The target is a bacterial bifunctional deaminase-reductase C-terminal domain-containing protein.

Target sequence: MGKVQILAVLTMDGCQSSELCCKAYKELRLEDCGINKIRENALYHITPDYSISMLDEWRKSTTDICYLAEVTPEKADYINGLLRMRVVDEIILYTIPFIAGTGKRFFQSALPQGQWTLTSQKVYRNGVVRHIYKACV

Starting minibinder: GETEAQRRIRLRREELREMAQPLGFRLWAAQQQRKHHHHHGRHDHEIDRAIAALEEAIAAIHEERRALIREANQ

Co-folded model of the target and the binder:
Amino acid sequence: MGKVQILAVLTMDGCQSSELCCKAYKELRLEDCGINKIRENALYHITPDYSISMLDEWRKSTTDICYLAEVTPEKADYINGLLRMRVVDEIILYTIPFIAGTGKRFFQSALPQGQWTLTSQKVYRNGVVRHIYKACV
Amino acid sequence: GETEAQRRIRLRREELREMAQPLGFRLWAAQQQRKHHHHHGRHDHEIDRAIAALEEAIAAIHEERRALIREANQ
């Protein structure tokens, strides 16, 4: 089976880290937290050109191929749409030790209610926590 | 830092991903065309050969990327 993954770097209050312009965030060095390995493991990096039907068919018909949607401000609506359509198999969540206090939360309203299974957790010395959640059927 | 060997592996893996993207869209288009022909009772061996060739090319790219991951872990 192939796998559709999303990669999100969020503040403690759920906001996208890319909206932070603070020097402390840049000094966090997420590359030391394994984030680039996740990006490199995916054969396809998903953009809005990838339709829901393409992703749904491919995640079922391909073997060992990861389709990665990395959360950015420009893709937030598209990625929330993937969640609403239930085509996301895994959420890779990096929680950074910041409260944004303002801005838009990444997880929007009207997402499907449901439980996700925690399959991996890693705590880094810089206060970053990575969780990997698998979708429950 | 990144060593020169690590940089070569990273750049090659990026190149392979960039090669795979257009092949993937070509494969999807061919798969949709095959579905359309099948719906109209047609069988087109040229579409079947094109799909097989694209699948093989993508599989070769994927295998090379996996080999580079193993090399990077040495």

All structures and binding outcomes here are computed predictions, not measurements.

## Candidate 1: Phe25Tyr

Phe25Tyr, in the binder's first helix, underperforms the starting design in silico. Phe25 rests against the target's Asp49, Tyr50 and Met54, but the tyrosine variant cannot be placed reliably. The added hydroxyl may be costly to bury in this partly nonpolar patch.

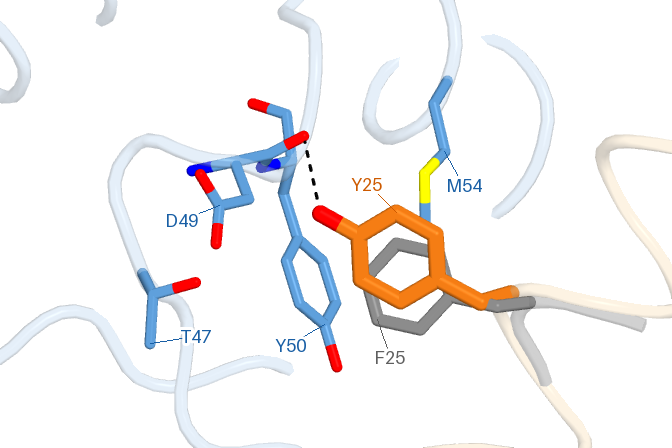
Phe25Tyr, with the old side chain gray, the new one orange, and target residues Thr47, Asp49, Tyr50 and Met54 blue. These views use one predicted model apiece and draw its polar contacts as dashes; the text follows the consensus of the predictions, so the two can differ.

## Candidate 2: Arg13Tyr

With Arg13Tyr in the first helix, predicted affinity is much lower. Arg13 forms a salt bridge with the target's Glu40 and hydrogen-bonds to its backbone. Tyrosine has no positive charge to offer, which may be why no dependable complex emerges.

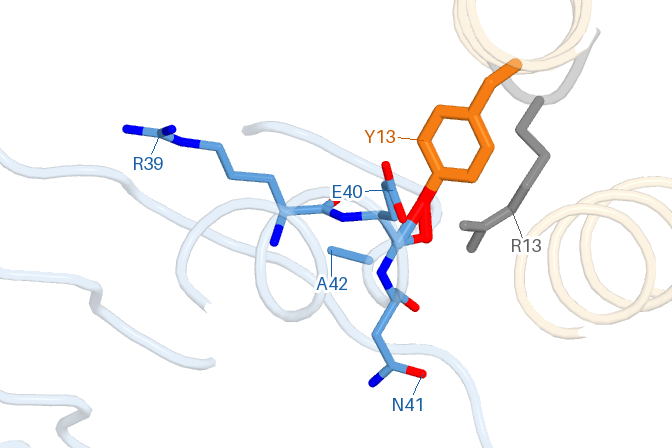
Arg13Tyr beside target residues Arg39, Glu40, Asn41 and Ala42.

## Candidate 3: Arg17His

Arg17His lowers predicted affinity. From the first helix, Arg17 stretches along the target's Leu43 and His45. The variant's position on the target is uncertain, but histidine is plausibly too short to cover the same surface.

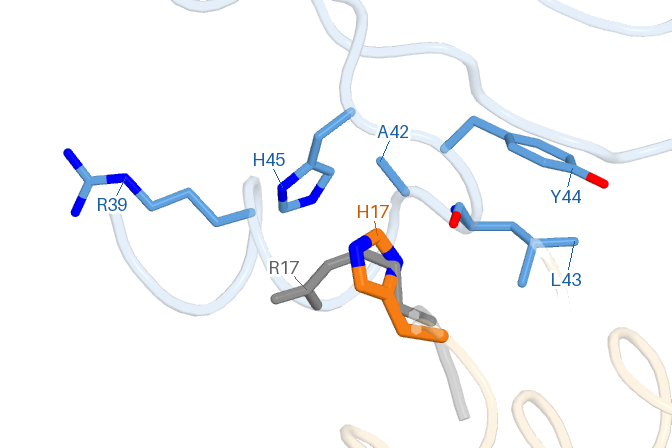
Arg17His near target residues Ala42, Leu43, Tyr44 and His45.

## Candidate 4: Ile61Pro

Ile61Pro underperforms by a wide margin in silico. The binder's Ile61 only grazes the target's Leu43, yet the variant has no reliable bound arrangement. Proline lacks the backbone amide hydrogen that helices rely on, so distortion of the second helix is a likelier cause than the lost contact.

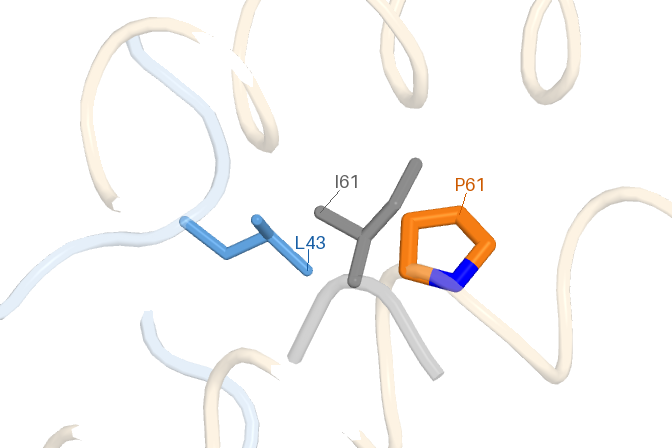
Ile61Pro next to the target's Leu43.

## Candidate 5: Gln31Tyr

Predicted affinity falls with Gln31Tyr. Gln31, on the first helix, hydrogen-bonds to the target's Trp58. A bulkier, stiffer tyrosine may be unable to reproduce that bond, though its complex is too uncertain to tell.

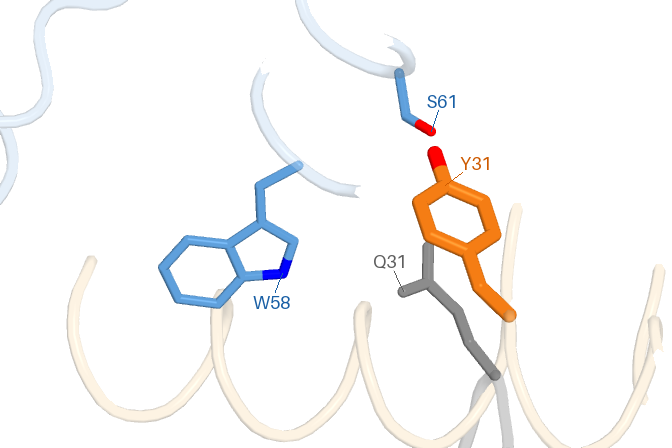
Gln31Tyr with target residues Trp58 and Ser61.

## Candidate 6: Arg10Tyr

Arg10Tyr leaves predicted affinity about the same and is not kept. This first-helix arginine just brushes the target's Glu40, whereas tyrosine lies against it. The closer contact seems to be worth little, suggesting a peripheral position.

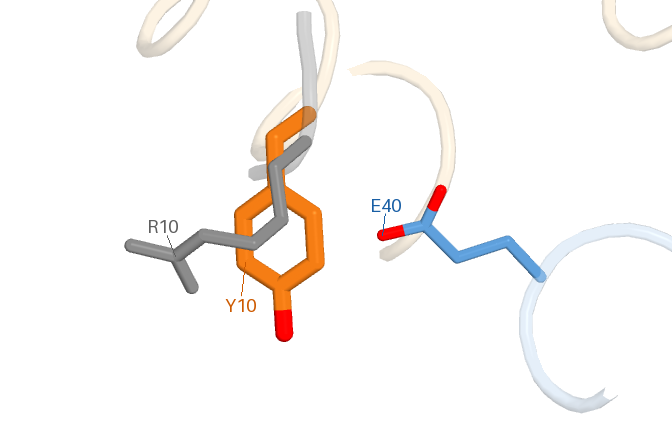
Arg10Tyr beside the target's Glu40.

## Candidate 7: Ala20His

Ala20His sharply reduces predicted affinity. Ala20 tucks its methyl group from the first helix against the target's Leu43 and Tyr44. The histidine variant finds no convincing fit, probably because its polar ring needs more room than this spot allows.

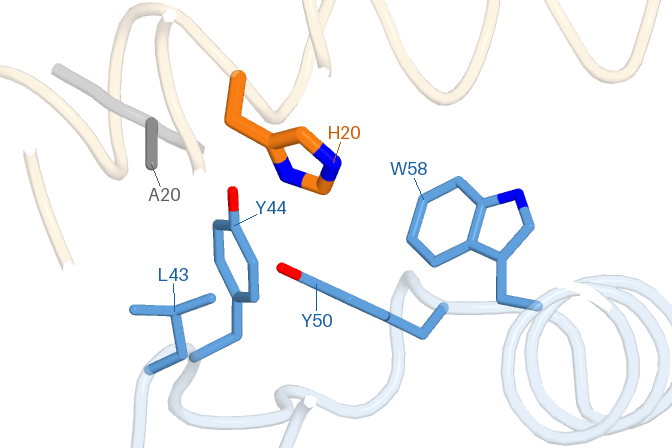
Ala20His among target residues Leu43, Tyr44, Tyr50 and Trp58.

## Candidate 8: Gly24Leu

In silico, Gly24Leu underperforms the working design. Gly24, on the first helix, hardly reaches the target's Tyr44 and Trp58. Leucine contacts both, plus target Tyr67, and its backbone hydrogen-bonds to Trp58.

Other contacts appear too, but the binder's Arg17 leaves target Leu43, Phe25 leaves target Asp49, and Gln31 loses its bond to target Trp58. Filling the gap may shift the helix at its neighbors' expense.

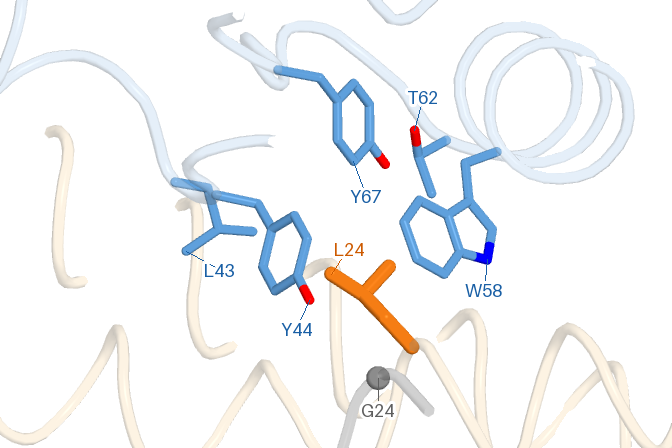
Gly24Leu with target residues Leu43, Tyr44, Trp58, Thr62 and Tyr67.

## Candidate 9: Ala20Ser

Predicted affinity is lower with Ala20Ser. Alanine's fit against the target's Leu43 and Tyr44 gives way to an uncertain complex. Serine is only a little larger, so this site appears to prefer a side chain that is nonpolar as well as small.

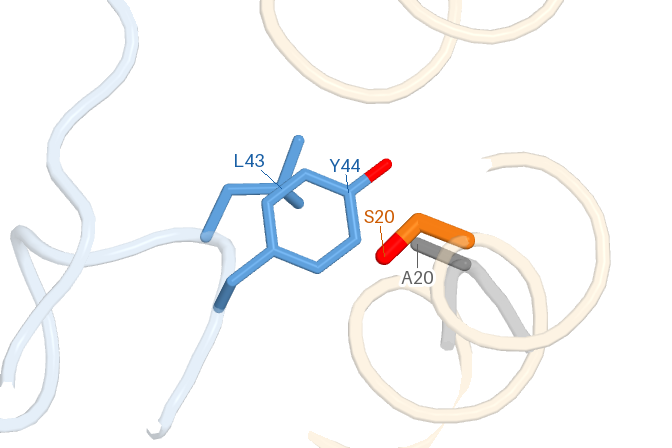
Ala20Ser facing target residues Leu43 and Tyr44.

## Candidate 10: Arg65Gln

Arg65Gln, in the second helix, performs about as well as the working design in silico and is not adopted. Both side chains touch the target's Leu43 and hydrogen-bond to its Glu40 backbone. Glutamine adds bonds to the backbone of target Asn41 and Ala42, which may merely replace bonds to water.

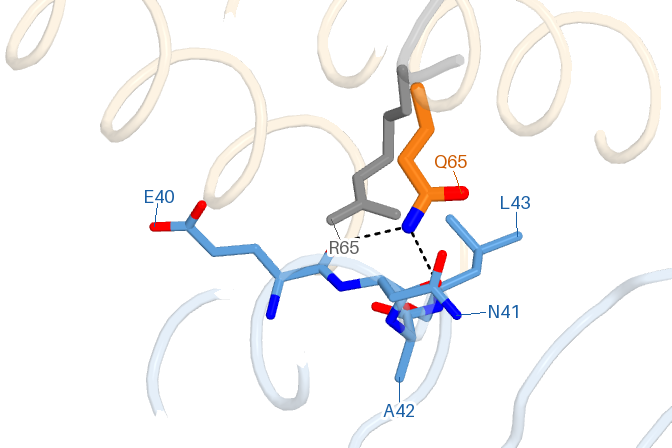
Arg65Gln alongside target residues Glu40, Asn41, Ala42 and Leu43.

## Candidate 11: Ile69Leu

Ile69Leu outperforms in silico and becomes the working design. Near the end of the second helix, Ile69 skims the target's Asn41, while leucine makes no consistent target contact. The binder's Arg10 also replaces Arg13 in lying against target Glu40. These contacts do not explain the gain; leucine's greater helix propensity might.

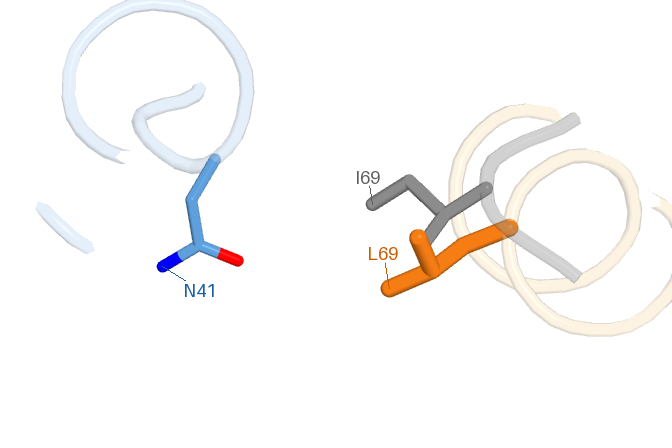
Ile69Leu near the target's Asn41.

## Candidate 12: Arg65Phe

Predicted affinity is higher with Arg65Phe, which joins Leu69 in the working design. Phenylalanine gives up arginine's bond to the target's Glu40 backbone and spreads over target Asn41, Ala42 and Leu43. The binder's Arg17 gains hydrogen bonds to target His45 and the Glu40 and Ala42 backbone, while its Leu27, Trp28 and Gln31 lose contact with target Trp58. The ring's broad packing and Arg17's new bonds seem to outweigh those losses.

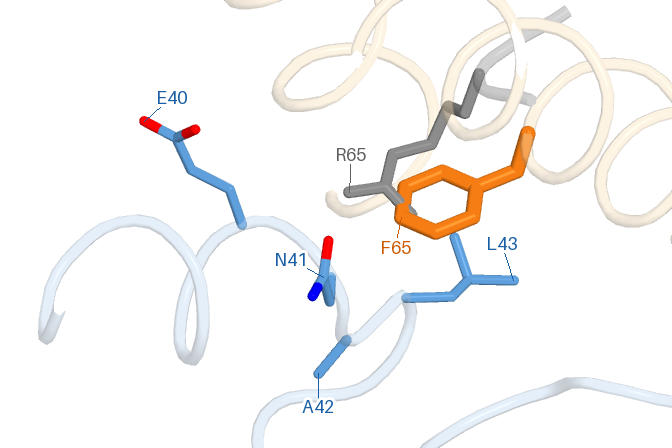
Arg65Phe with target residues Glu40, Asn41, Ala42 and Leu43.

## Candidate 13: Phe65Pro

Phe65Pro heavily underperforms the working design in silico. Where Phe65 covers the target's Asn41, Ala42 and Leu43, the proline variant has no trustworthy placement. It removes the ring and probably kinks the second helix as well.

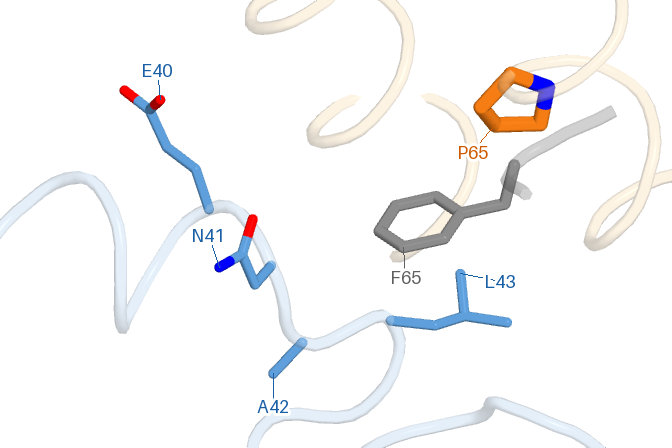
Phe65Pro laid onto the earlier design's pose, with target residues Glu40 through Leu43.

## Candidate 14: Ile58Val

Ile58Val raises predicted affinity and is carried forward with Phe65 and Leu69. At this second-helix position, both side chains make only glancing contact with the target's Tyr44, so the contacts leave the gain unexplained. The smaller valine might let the helices settle more comfortably.

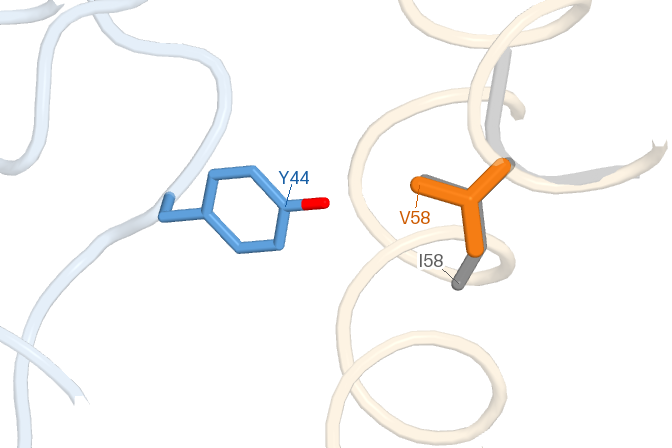
Ile58Val beside the target's Tyr44.

## Candidate 15: Phe25His

Phe25His gives lower predicted affinity than the working design. Phe25 now contacts the target's Trp58 as well as Asp49, Tyr50 and Met54; histidine keeps all but Trp58. Taken with the tyrosine result, this suggests that the patch prefers a ring without polar atoms.

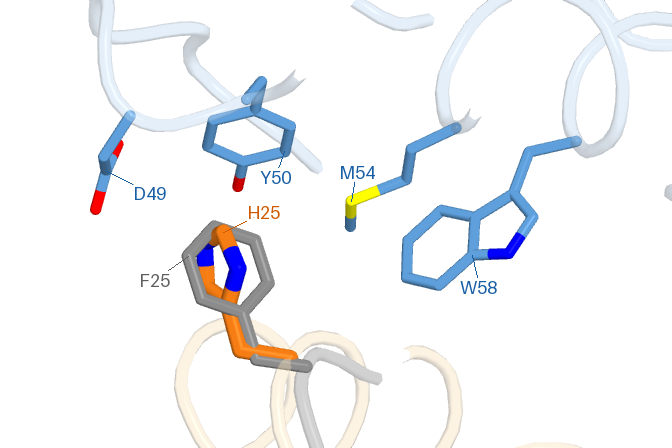
Phe25His among target residues Asp49, Tyr50, Met54 and Trp58.

## Candidate 16: Ala20Leu

Predicted affinity drops steeply with Ala20Leu. Leucine still meets the target's Leu43 and Tyr44, and the binder's Arg17 and Trp28 gain contacts. However, binder Gln21 loses its hydrogen bond and packing with target Tyr50, and binder Ile61 parts from Leu43. The extra bulk probably acts as a wedge, even though it is nonpolar.

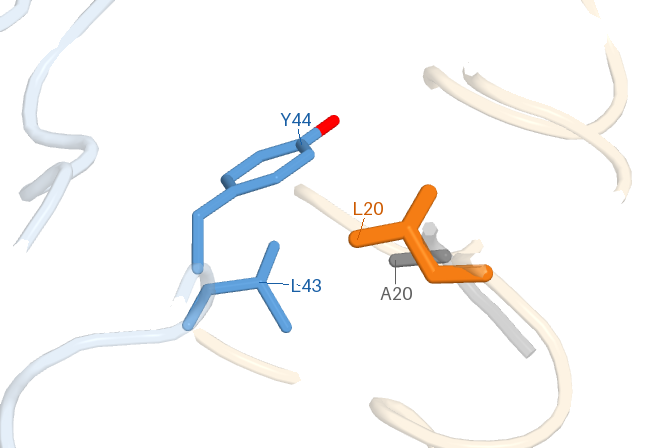
Ala20Leu facing target residues Leu43 and Tyr44.

## Candidate 17: Phe65Arg

The reversion Phe65Arg greatly underperforms in silico. Arginine regains its bond to the target's Glu40 backbone and still touches Leu43, but no longer covers Asn41 and Ala42. The first helix recovers its contacts with target Trp58, while the binder's Arg13 and Arg17 lose bonds to the target backbone. This suggests that holding the target's Glu40 to Leu43 stretch matters more than those Trp58 contacts.

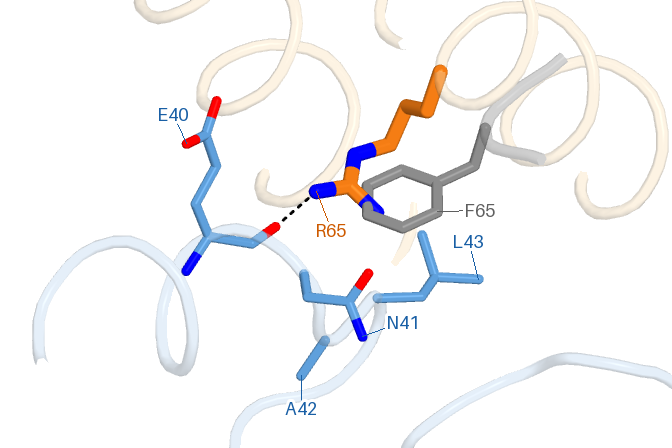
Phe65Arg alongside target residues Glu40, Asn41, Ala42 and Leu43.

## Candidate 18: His62Leu

With His62Leu in the second helix, predicted affinity is far lower. His62 nestles among the target's Leu43, Tyr44, Thr62 and Ile65 and hydrogen-bonds to Tyr44. Leucine retains only Leu43 and Ile65. Binder Gln21 also loses target Tyr50, and binder Arg13 its bond to the target's Glu40 backbone, so histidine's polar ring may help align the whole interface.

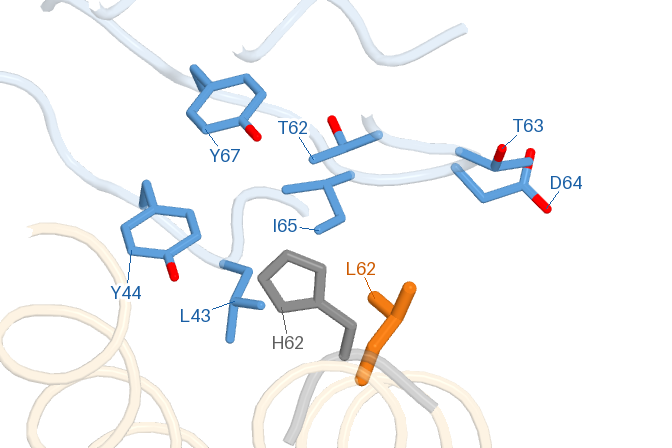
His62Leu among target residues including Leu43, Tyr44, Thr62 and Ile65.

## What this target wants from a binder

The best design overall is candidate 14, which combines Ile58Val, Arg65Phe and Ile69Leu and has far higher predicted affinity than the start.

Final sequence: GETEAQRRIRLRREELREMAQPLGFRLWAAQQQRKHHHHHGRHDHEIDRAIAALEEAVAAIHEEFRALLREANQ

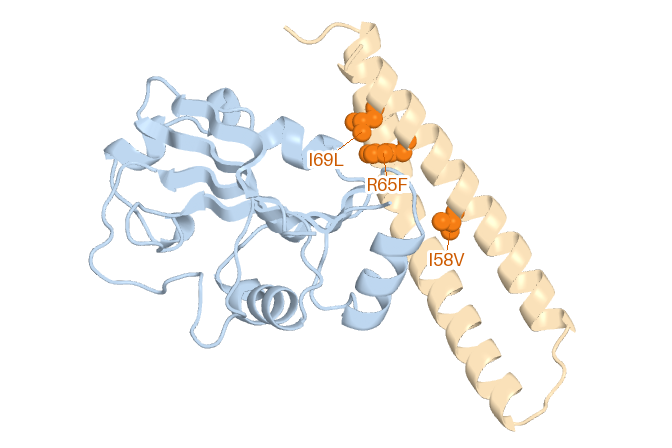
The final complex, with the target pale blue, the binder pale orange, and side chains that differ from the start as orange spheres.

The predictions favor a binder whose helices close around the target's Leu43 and Tyr44. On the first helix, they favor a positive Arg13 for target Glu40, a long Arg17 for Leu43, His45 and the nearby backbone, and a small, nonpolar Ala20. Phe25 supplies a nonpolar ring for the patch around target Tyr50 and Met54, supported by the binder's Gln21 and Trp28, which are untested.

On the second helix, they favor His62, which both packs and hydrogen-bonds to target Tyr44, and Phe65 across target Asn41 to Leu43. Binder Val58 and Leu69 help for less clear reasons, although Leu69 does touch target Asn41 in the final complex.

The predictions disfavor proline within the second helix, bulk at binder positions 20 and 24, added polarity at 20 and 25, and tyrosine at 13 or 31. Extra contacts alone do not ensure higher predicted affinity, especially when they displace existing ones.